Nanobody mutations against a bacterial DNA polymerase beta domain protein

The binder covers a mixed surface of helices, strands and loops on the target, a bacterial DNA polymerase beta domain protein region. Acidic side chains lie there alongside aromatic and aliphatic ones. All structures and binding outcomes here are computed, and none is a laboratory result.

Target sequence: MTPLLKEARSRLEETLLAAFPDLQGVYLFGSAASGAPREDSDVDLGLLLPPGGLPPDPWKLGETGARLEGILGRPVDLVDLRRADTVFRHQVVSTGRLLLVRDPRAAAEFEMLTLSFYQKLNEERREILEEIRRTGRVLHP

Starting nanobody sequence: DVQLQESGGGLVQAGGSLRLSCAASGSLLDFIRVGWWRQAPGKEREFVARINQYGRIYLADSVKGRFTISIDSAENTLALQMNRLKPEDTAVYYCFAFNGIDYWGQGTQVTVSS

Here is the predicted structure of the unmutated complex.
């Protein structure tokens, strides 16, 4: 997977930019981003698109993923990162790799905000769990 | 946390059909992809079928033309229709979902007698 992505990088970038001219960055996540990806790993790509525009048409995301599959010989799934929830965004930022960067400031801001929102979410969850322990109530898993 | 529960497994004669279902605690349409894998005794788990959130379907070569995968959004269930079953299809079938994390069901036994 990683050697395939290196060889196909310019075709991947050209295809993504043709579909999403304002693309700010691309994150590789999932098993292909792991330290030891399998040769048959799926290619999961998180697209960083400008925050002020219309969200991409789901059909366009699916069509572009299918086109990339033709190029890479592996299934490709595309995700609009700014529309994803906080936990998912944090997982992509923390465990994935920034594969392409078109707007380094936008990518840095996205990562900083994602970590900040995730930290706030964890504090709220921690406070809830600590209140449960303090009151003596037991939650069954 | 997502829970997946398979149903519909059983014993069937070769040439017969079965329909597996997978119920999820969250909306199936919110996953990047959902699908089915299987594991025969003494073998590694192998891919069978999946569908991504945009409706693109992938089938293993060994089941193309015989198996169909679909999502029933009204019932929030993933289905695998298995036709023209062969003894080689005997396995535990697992429901699978991916949303940055892999989720697996407990499995349902399918046994195809000759």
């Amino acid at each position: 997977m990683t050697p395939l992505l290196k060889e196909a990088r310019s075709r991947l970038e050209e295809t993504l930019l043709a579909a999403f001219p304002d693309l700010q960055g691309v994150y590789l996540f999932g098993s292909a981003a792991s330290g030891a990806p399998r040769e048959d790993s799926d290619v999961d790509l998180g697209l960083l698109l400008p925050p002020g525009g219309l969200p991409p048409d789901p059909w366009k995301l699916g069509e572009t993923g299918a086109r990339l599959e033709g190029i890479l010989g592996r299934p490709v799934d595309l995700v609009d990162l700014r529309r994803a929830d906080t936990v998912f965004r944090h997982q992509v930022v923390s465990t994935g790799r920034l594969l392409l960067v078109r707007d380094p400031r936008a990518a840095a801001e996205f990562e900083m905000l994602t970590l900040s929102f995730y930290q706030k979410l964890n504090e709220e969850r921690r406070e809830i769990l600590e209140e449960i322990r303090r009151t003596g109530r037991v939650l069954h898993p | 946390d997502v829970q997946l529960q398979e149903s519909g497994g059983g014993l069937v004669q070769a040439g017969g059909s079965l329909r597996l279902s997978c119920a999820a605690s969250g909306s199936l349409l919110d996953f990047i992809r959902v699908g089915w894998w299987r594991q025969a005794p003494g073998k590694e788990r192998e891919f069978v079928a999946r569908i991504n959130q945009y409706g693109r379907i992938y089938l293993a070569d060994s089941v193309k033309g015989r198996f169909t995968i679909s999502i029933d959004s009204a019932e929030n269930t993933l289905a695998l229709q298995m036709n023209r079953l062969k003894p080689e299809d005997t396995a535990v079938y697992y429901c699978f979902a991916f949303n940055g994390i892999d989720y697996w069901g407990q499995g349902t036994q399918v046994t195809v007698s000759s």

Numbering runs sequentially along each chain, without an antibody numbering scheme. Mutations are always in the binder. Each step is compared with the template, meaning the best design so far, and ranking higher means better predicted binding.

Step 1. The mutation p.Tyr58Arg replaces a CDR2 tyrosine that hydrogen-bonds to target Glu69 and lies against both Glu69 and Pro75. The variant ranks higher and becomes the template. Arg58 forms a salt bridge with Glu69 and still rests on Pro75, although binder Arg50 loses its own contact with that proline. A positive charge probably suits the carboxylate better than a neutral hydroxyl does.

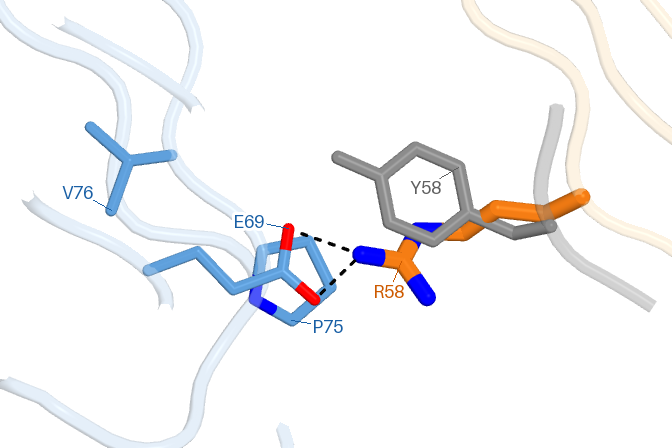
p.Tyr58Arg with target Glu69, Pro75 and Val76, showing the old side chain in gray, the new one in orange and target residues in blue. Throughout, dashed lines are the polar contacts of just the one model drawn; only those that persist from model to model count as bonds in the text.

Step 2. In CDR2, p.Arg56Phe changes a residue that sits against target Ala66 and forms a salt bridge with Glu69. This design ranks far lower. The model cannot place it on the target with confidence, so its contacts are unknown. Phenylalanine cannot pair with Glu69, which suggests that charge matters more here than nonpolar bulk.

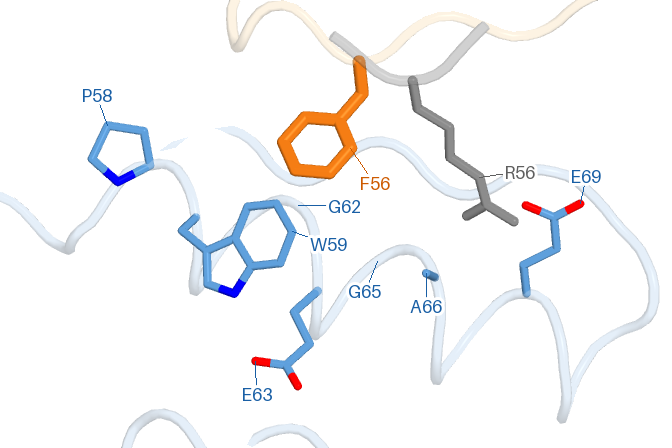
p.Arg56Phe with the target region that includes Gly62, Ala66 and Glu69.

Step 3. Arg50, also in CDR2, forms a salt bridge with target Asp42 and is exchanged in p.Arg50Met. The result ranks far below the template. Met50 only grazes Asp42, and binder Arg58 leaves Glu69 to pair with Asp42 instead. Asp42 appears to need a positive partner, and borrowing one costs an interaction elsewhere.

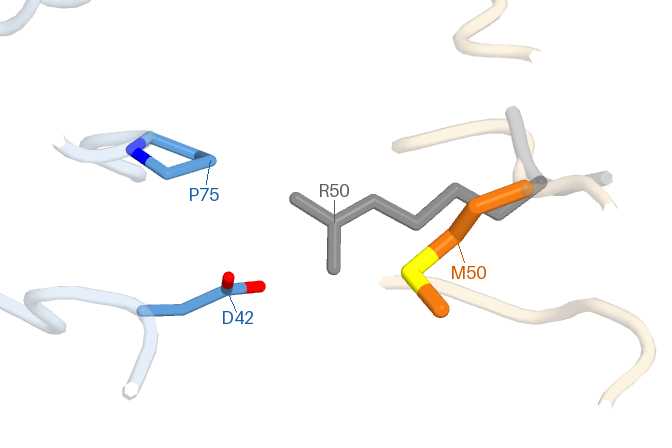
p.Arg50Met with target Asp42 and Pro75.

Step 4. The mutation p.Gln53Met alters a CDR2 residue in marginal contact with target Leu78 and Val79. The rank is essentially unchanged, and the template stays. Methionine makes just as little contact, so its greater hydrophobicity probably has nothing to act on.

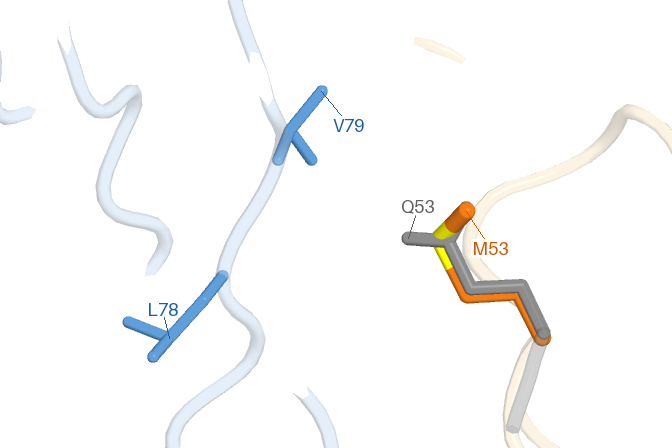
p.Gln53Met with target Leu78 and Val79.

Step 5. Arg33 in CDR1 lies against target Asp42 and forms salt bridges with Asp42, Asp44 and Asp77. With p.Arg33Thr, the design ranks far lower. No reliable binding geometry emerges. A short, neutral threonine presumably can neither reach across this acidic cluster nor offset its charge.

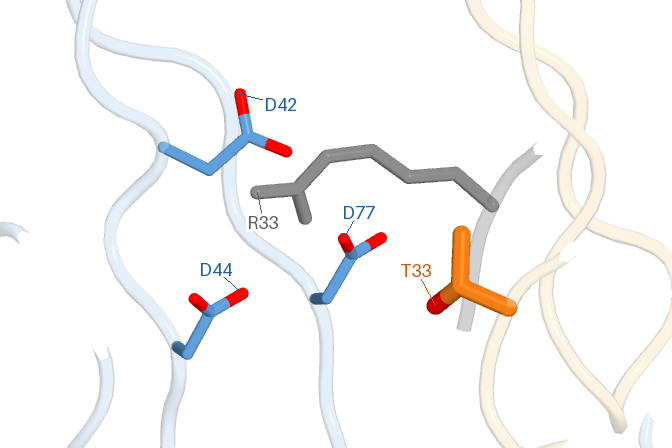
p.Arg33Thr with target Asp42, Asp44 and Asp77.

Step 6. This step combines p.Ile32Arg and p.Arg33Asn in CDR1 with p.Gly100Val in CDR3. Ile32 nestles against target Phe29, Asp77, Val79 and Phe88, Arg33 pairs with the aspartate cluster, and Gly100 brushes Phe88 and Gln91. The combination ranks far lower, and its placement is uncertain. Losing Arg33 could be enough, given step 5, and an arginine next door evidently does not rescue this design. The individual effects cannot be separated.

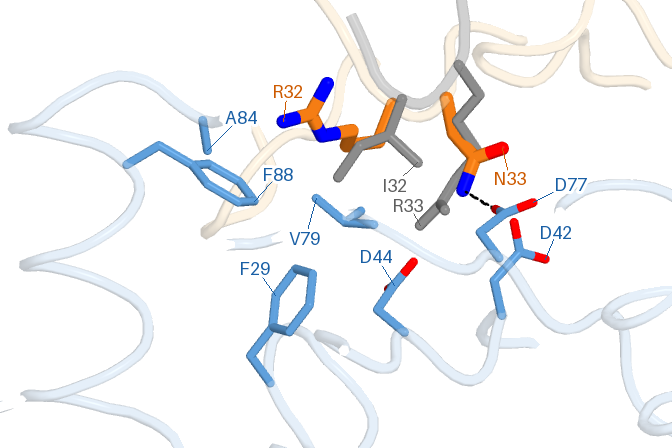
p.Ile32Arg and p.Arg33Asn with target residues including Phe29, Asp42, Asp44, Asp77 and Phe88.

Step 7. The mutation p.Ile32Pro replaces the CDR1 isoleucine that contacts target Phe29, Asp77, Val79 and Phe88. It ranks far lower than the template. The model finds no convincing arrangement for the complex. Proline offers less reach toward this largely nonpolar patch, and its constrained backbone may also distort the loop that carries Arg33.

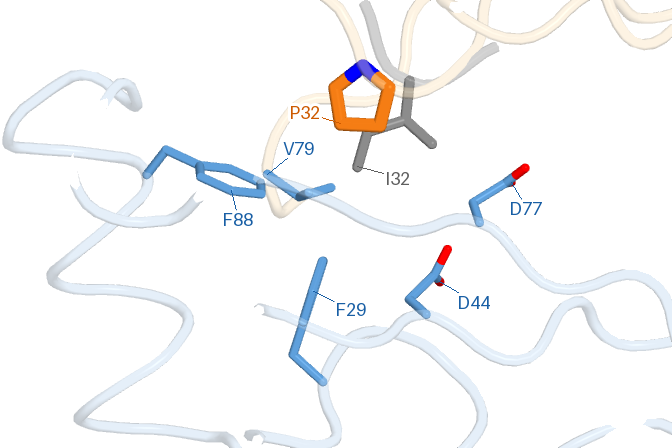
p.Ile32Pro with target Phe29, Asp44, Asp77, Val79 and Phe88.

Step 8. With p.Arg33Phe, an aromatic ring replaces the CDR1 arginine that pairs with target Asp42, Asp44 and Asp77. The design ranks far lower and has no dependable pose. Since a large neutral residue fails as the small one does, the missing charge is a likelier explanation than size.

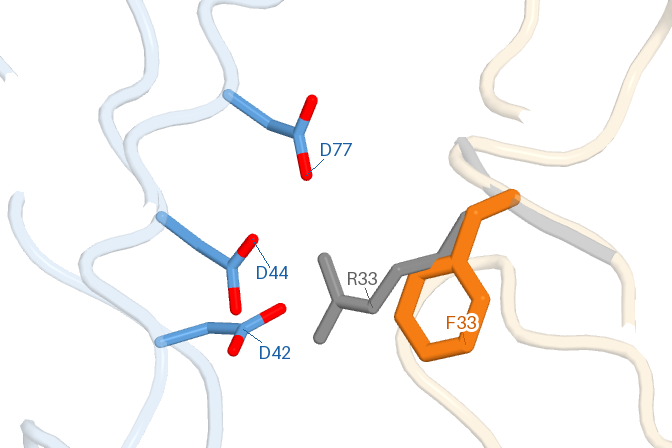
p.Arg33Phe, laid onto the earlier design's pose, with target Asp42, Asp44 and Asp77.

Step 9. Phe98 in CDR3 rests against target Phe29 and Asp44, and p.Phe98Asn substitutes a small polar amide. This variant ranks far below the template. Its position on the target is unresolved. The likely cost is the aromatic contact with Phe29, which asparagine cannot reproduce.

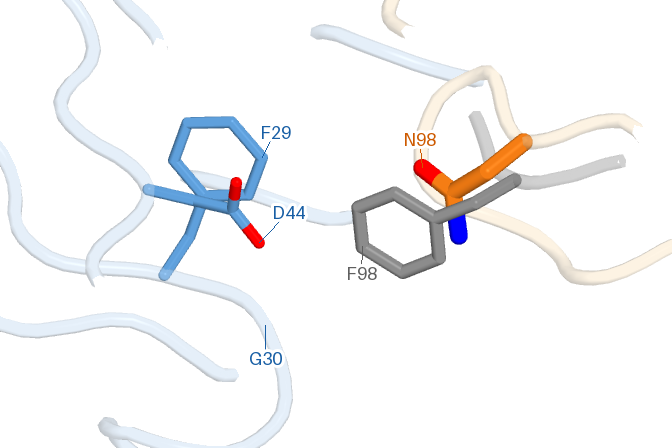
p.Phe98Asn with target Phe29, Gly30 and Asp44.

Step 10. The mutation p.Arg58Lys swaps one basic residue for another at the CDR2 position that pairs with target Glu69 and lies on Pro75. Lysine ranks lower. It makes no salt bridge to Glu69 and scarcely reaches Pro75. Charge alone seems insufficient, and arginine's longer reach and flat guanidinium group may be what lets it engage both residues.

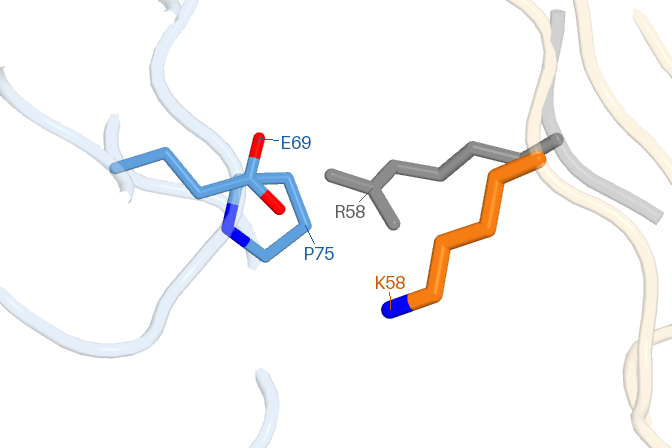
p.Arg58Lys with target Glu69 and Pro75.

Step 11. Here p.Arg50Gln and p.Gln53Ile in CDR2 accompany p.Phe98Val in CDR3. In the template, Arg50 pairs with target Asp42, Gln53 skims Leu78 and Val79, and Phe98 contacts Phe29 and Asp44. Together the mutations rank far lower, with no trustworthy model of the interface. Steps 3 and 9 make the losses of Arg50 and Phe98 plausible causes, but neither is isolated here.

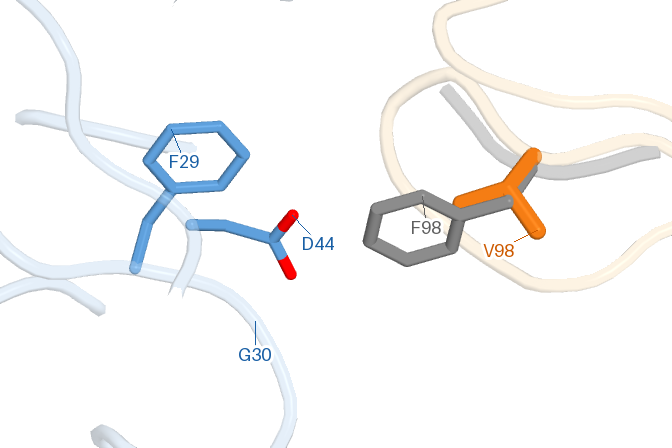
p.Phe98Val, laid onto the earlier design's pose, with target Phe29, Gly30 and Asp44.

Step 12. The mutation p.Ile32Leu in CDR1 is joined by p.Gln53Met and p.Ile57Thr in CDR2. Ile32 contacts target Phe29, Asp77, Val79 and Phe88, Gln53 hardly touches the target, and Ile57 has no consistent contact. The variant ranks higher, and all three mutations enter the template. Leu32 trades Val79 for Asp44, while Met53 and Thr57 remain peripheral. Binder Tyr54 now leans on target Leu78, binder Asn99 meets target Phe88, and the backbone of binder Gly100 hydrogen-bonds to target Gln91. Binder Phe98 loses contact with Asp44. Leucine may let the loops settle more closely, but the gain belongs to the set, of which only p.Gln53Met has been tried alone, with little effect.

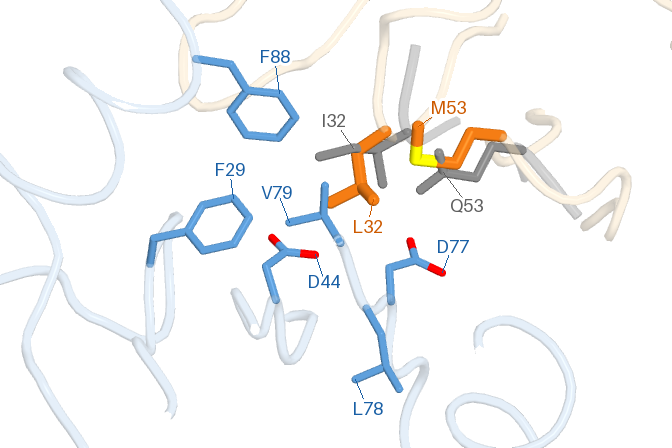
p.Ile32Leu and p.Gln53Met with target Phe29, Asp44, Asp77, Leu78, Val79 and Phe88.

Step 13. This step pairs p.Tyr54His in CDR2 with p.Phe98Tyr and p.Asn99Tyr in CDR3. Tyr54 lies against target Pro58, Leu61, Gly62 and Leu78 and hydrogen-bonds to the Leu78 backbone. Phe98 contacts target Phe29, and Asn99 contacts Phe88. The design ranks far lower. His54 keeps Leu61 and Gly62 but loses Leu78, bonding to the Pro58 backbone instead. Tyr98 stays on Phe29, while Tyr99 touches Phe88 and Asp85 and bonds to the Asp85 backbone. Binder Arg56 gains a bond to the target Val76 backbone and a salt bridge to Asp77, but binder Gly100 and Ile101 both lose target Gln91. The new contacts apparently do not make up for those lost, though no single mutation can be blamed.

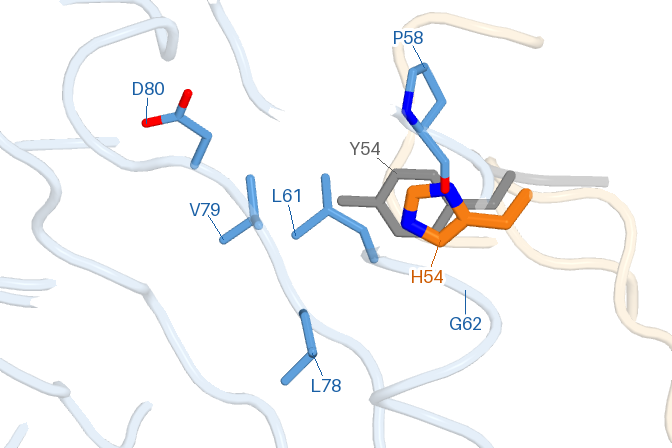
p.Tyr54His with target residues including Pro58, Leu61, Gly62 and Leu78.

Step 14. Gly100 in CDR3 hydrogen-bonds through its backbone to target Gln91, and p.Gly100Pro changes it. The variant ranks lower. Pro100 lies against target Phe29, Phe88 and Gln91, but the hydrogen bond is gone. Binder Arg50 regains Pro75 and Phe98 regains Asp44, while binder Leu32 loses Asp44 and Tyr54 loses its packing on Leu78. Proline is rigid and has no backbone NH, either of which could cost more than the added packing returns.

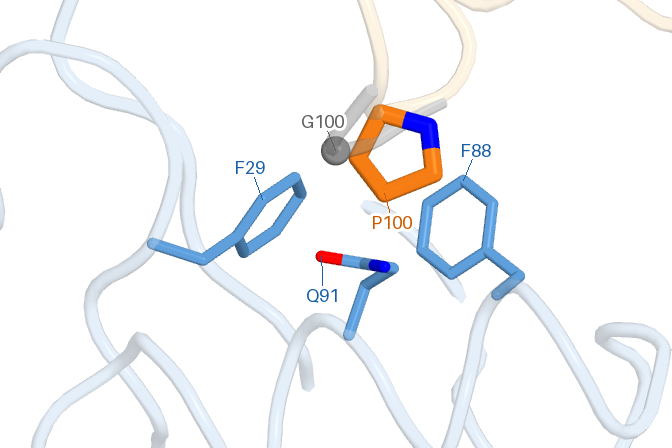
p.Gly100Pro with target Phe29, Phe88 and Gln91.

Step 15. The mutation p.Asn99Asp turns the CDR3 amide resting on target Phe88 into a carboxylate. It ranks far lower. Asp99 keeps only a glancing contact with Phe88. Because the two side chains are similar in shape, charge is the probable cause, perhaps through repulsion from nearby target Asp85.

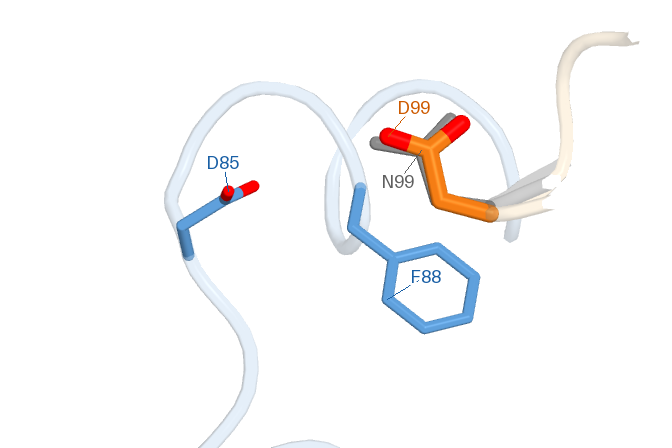
p.Asn99Asp with target Asp85 and Phe88.

Step 16. In CDR1, p.Asp30Gly removes a side chain from a residue that only brushes target Phe88. This design ranks higher and becomes the template. Gly30 is equally peripheral, so the contacts do not explain the gain. Removing a negative charge near an acidic surface may help, as may greater freedom in the loop.

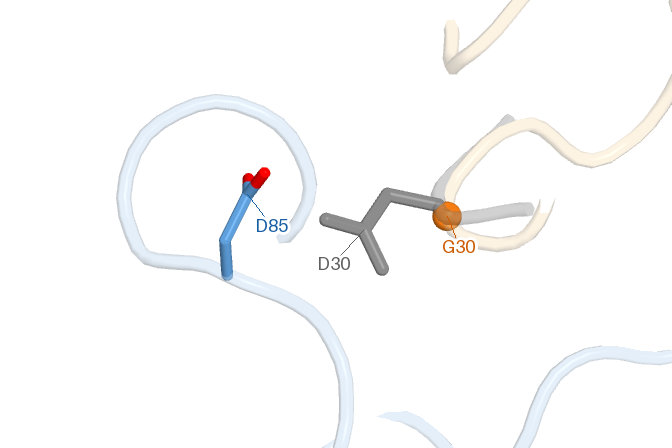
p.Asp30Gly with target Asp85.

Step 17. The mutation p.Arg33Leu puts an aliphatic side chain where the CDR1 arginine lies against target Asp42 and Asp77 and forms salt bridges with both and with Asp44. The variant ranks far below the template, and no credible pose is found. Like threonine and phenylalanine, leucine presumably leaves the acidic cluster without a counter-charge.

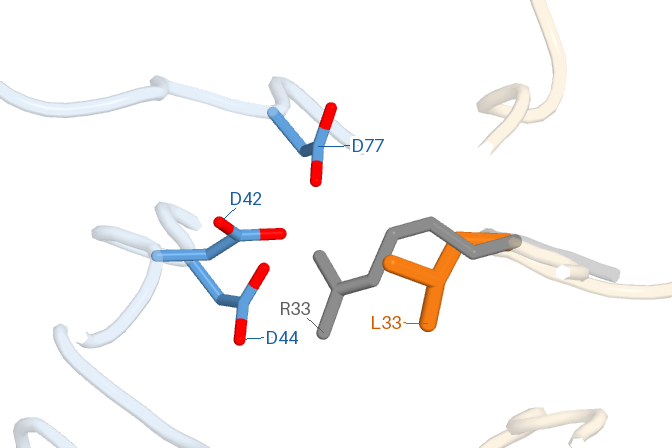
p.Arg33Leu with target Asp42, Asp44 and Asp77.

Step 18. Tyr54 in CDR2 contacts target Pro58, Leu61, Gly62 and Leu78 and hydrogen-bonds to the Leu78 backbone. The mutation p.Tyr54Phe removes only its hydroxyl. The design ranks far lower, and the model no longer settles on a pose. This points to the Leu78 hydrogen bond as an anchor, consistent with its loss in the histidine variant of step 13.

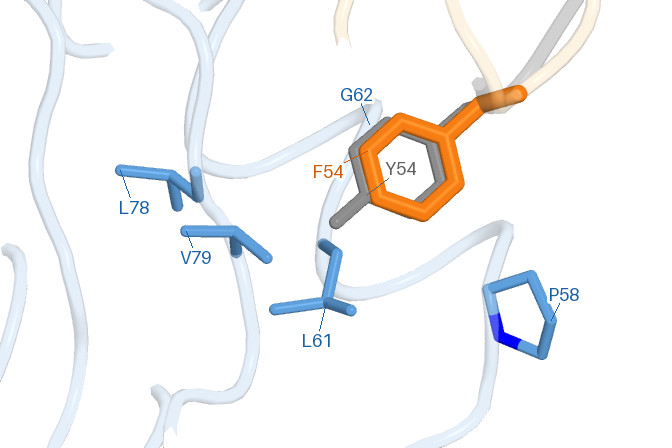
p.Tyr54Phe with target Pro58, Leu61, Gly62, Leu78 and Val79.

The best design overall is the template from step 16, which carries p.Asp30Gly, p.Ile32Leu, p.Gln53Met, p.Ile57Thr and p.Tyr58Arg. It ranks far higher than the starting nanobody, and its interface is predicted with confidence.

Final nanobody sequence: DVQLQESGGGLVQAGGSLRLSCAASGSLLGFLRVGWWRQAPGKEREFVARINMYGRTRLADSVKGRFTISIDSAENTLALQMNRLKPEDTAVYYCFAFNGIDYWGQGTQVTVSS

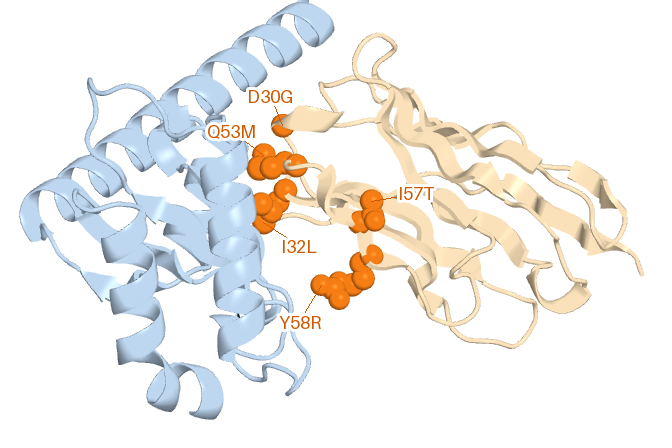
The whole final complex, with the target in pale blue, the binder in pale orange and the side chains that differ from the start as orange spheres.

Against this target, the predictions favor arginines facing the acidic residues. Binder Arg33 pairs with target Asp42, Asp44 and Asp77, Arg50 with Asp42, and Arg56 and Arg58 with Glu69. At position 58, arginine is preferred to both tyrosine and lysine. Binder Asn52 also hydrogen-bonds to target Asp77, though it remains untested.

Around these charges, the predictions favor a tyrosine at binder position 54, with its hydroxyl intact, to engage target Leu78. They favor an aliphatic residue such as leucine at 32 and phenylalanine at 98, both against target Phe29. In the rest of CDR3, neutral Asn99 meets target Phe88, while the Gly100 backbone and Ile101 hold target Gln91. Binder position 53 accepts glutamine or methionine, and position 30 does better with glycine than with aspartate. The changes predicted to weaken binding, and so to avoid, are neutral replacements for the interface arginines, proline at 32 or 100, asparagine at 98, aspartate at 99 and loss of the Tyr54 hydroxyl.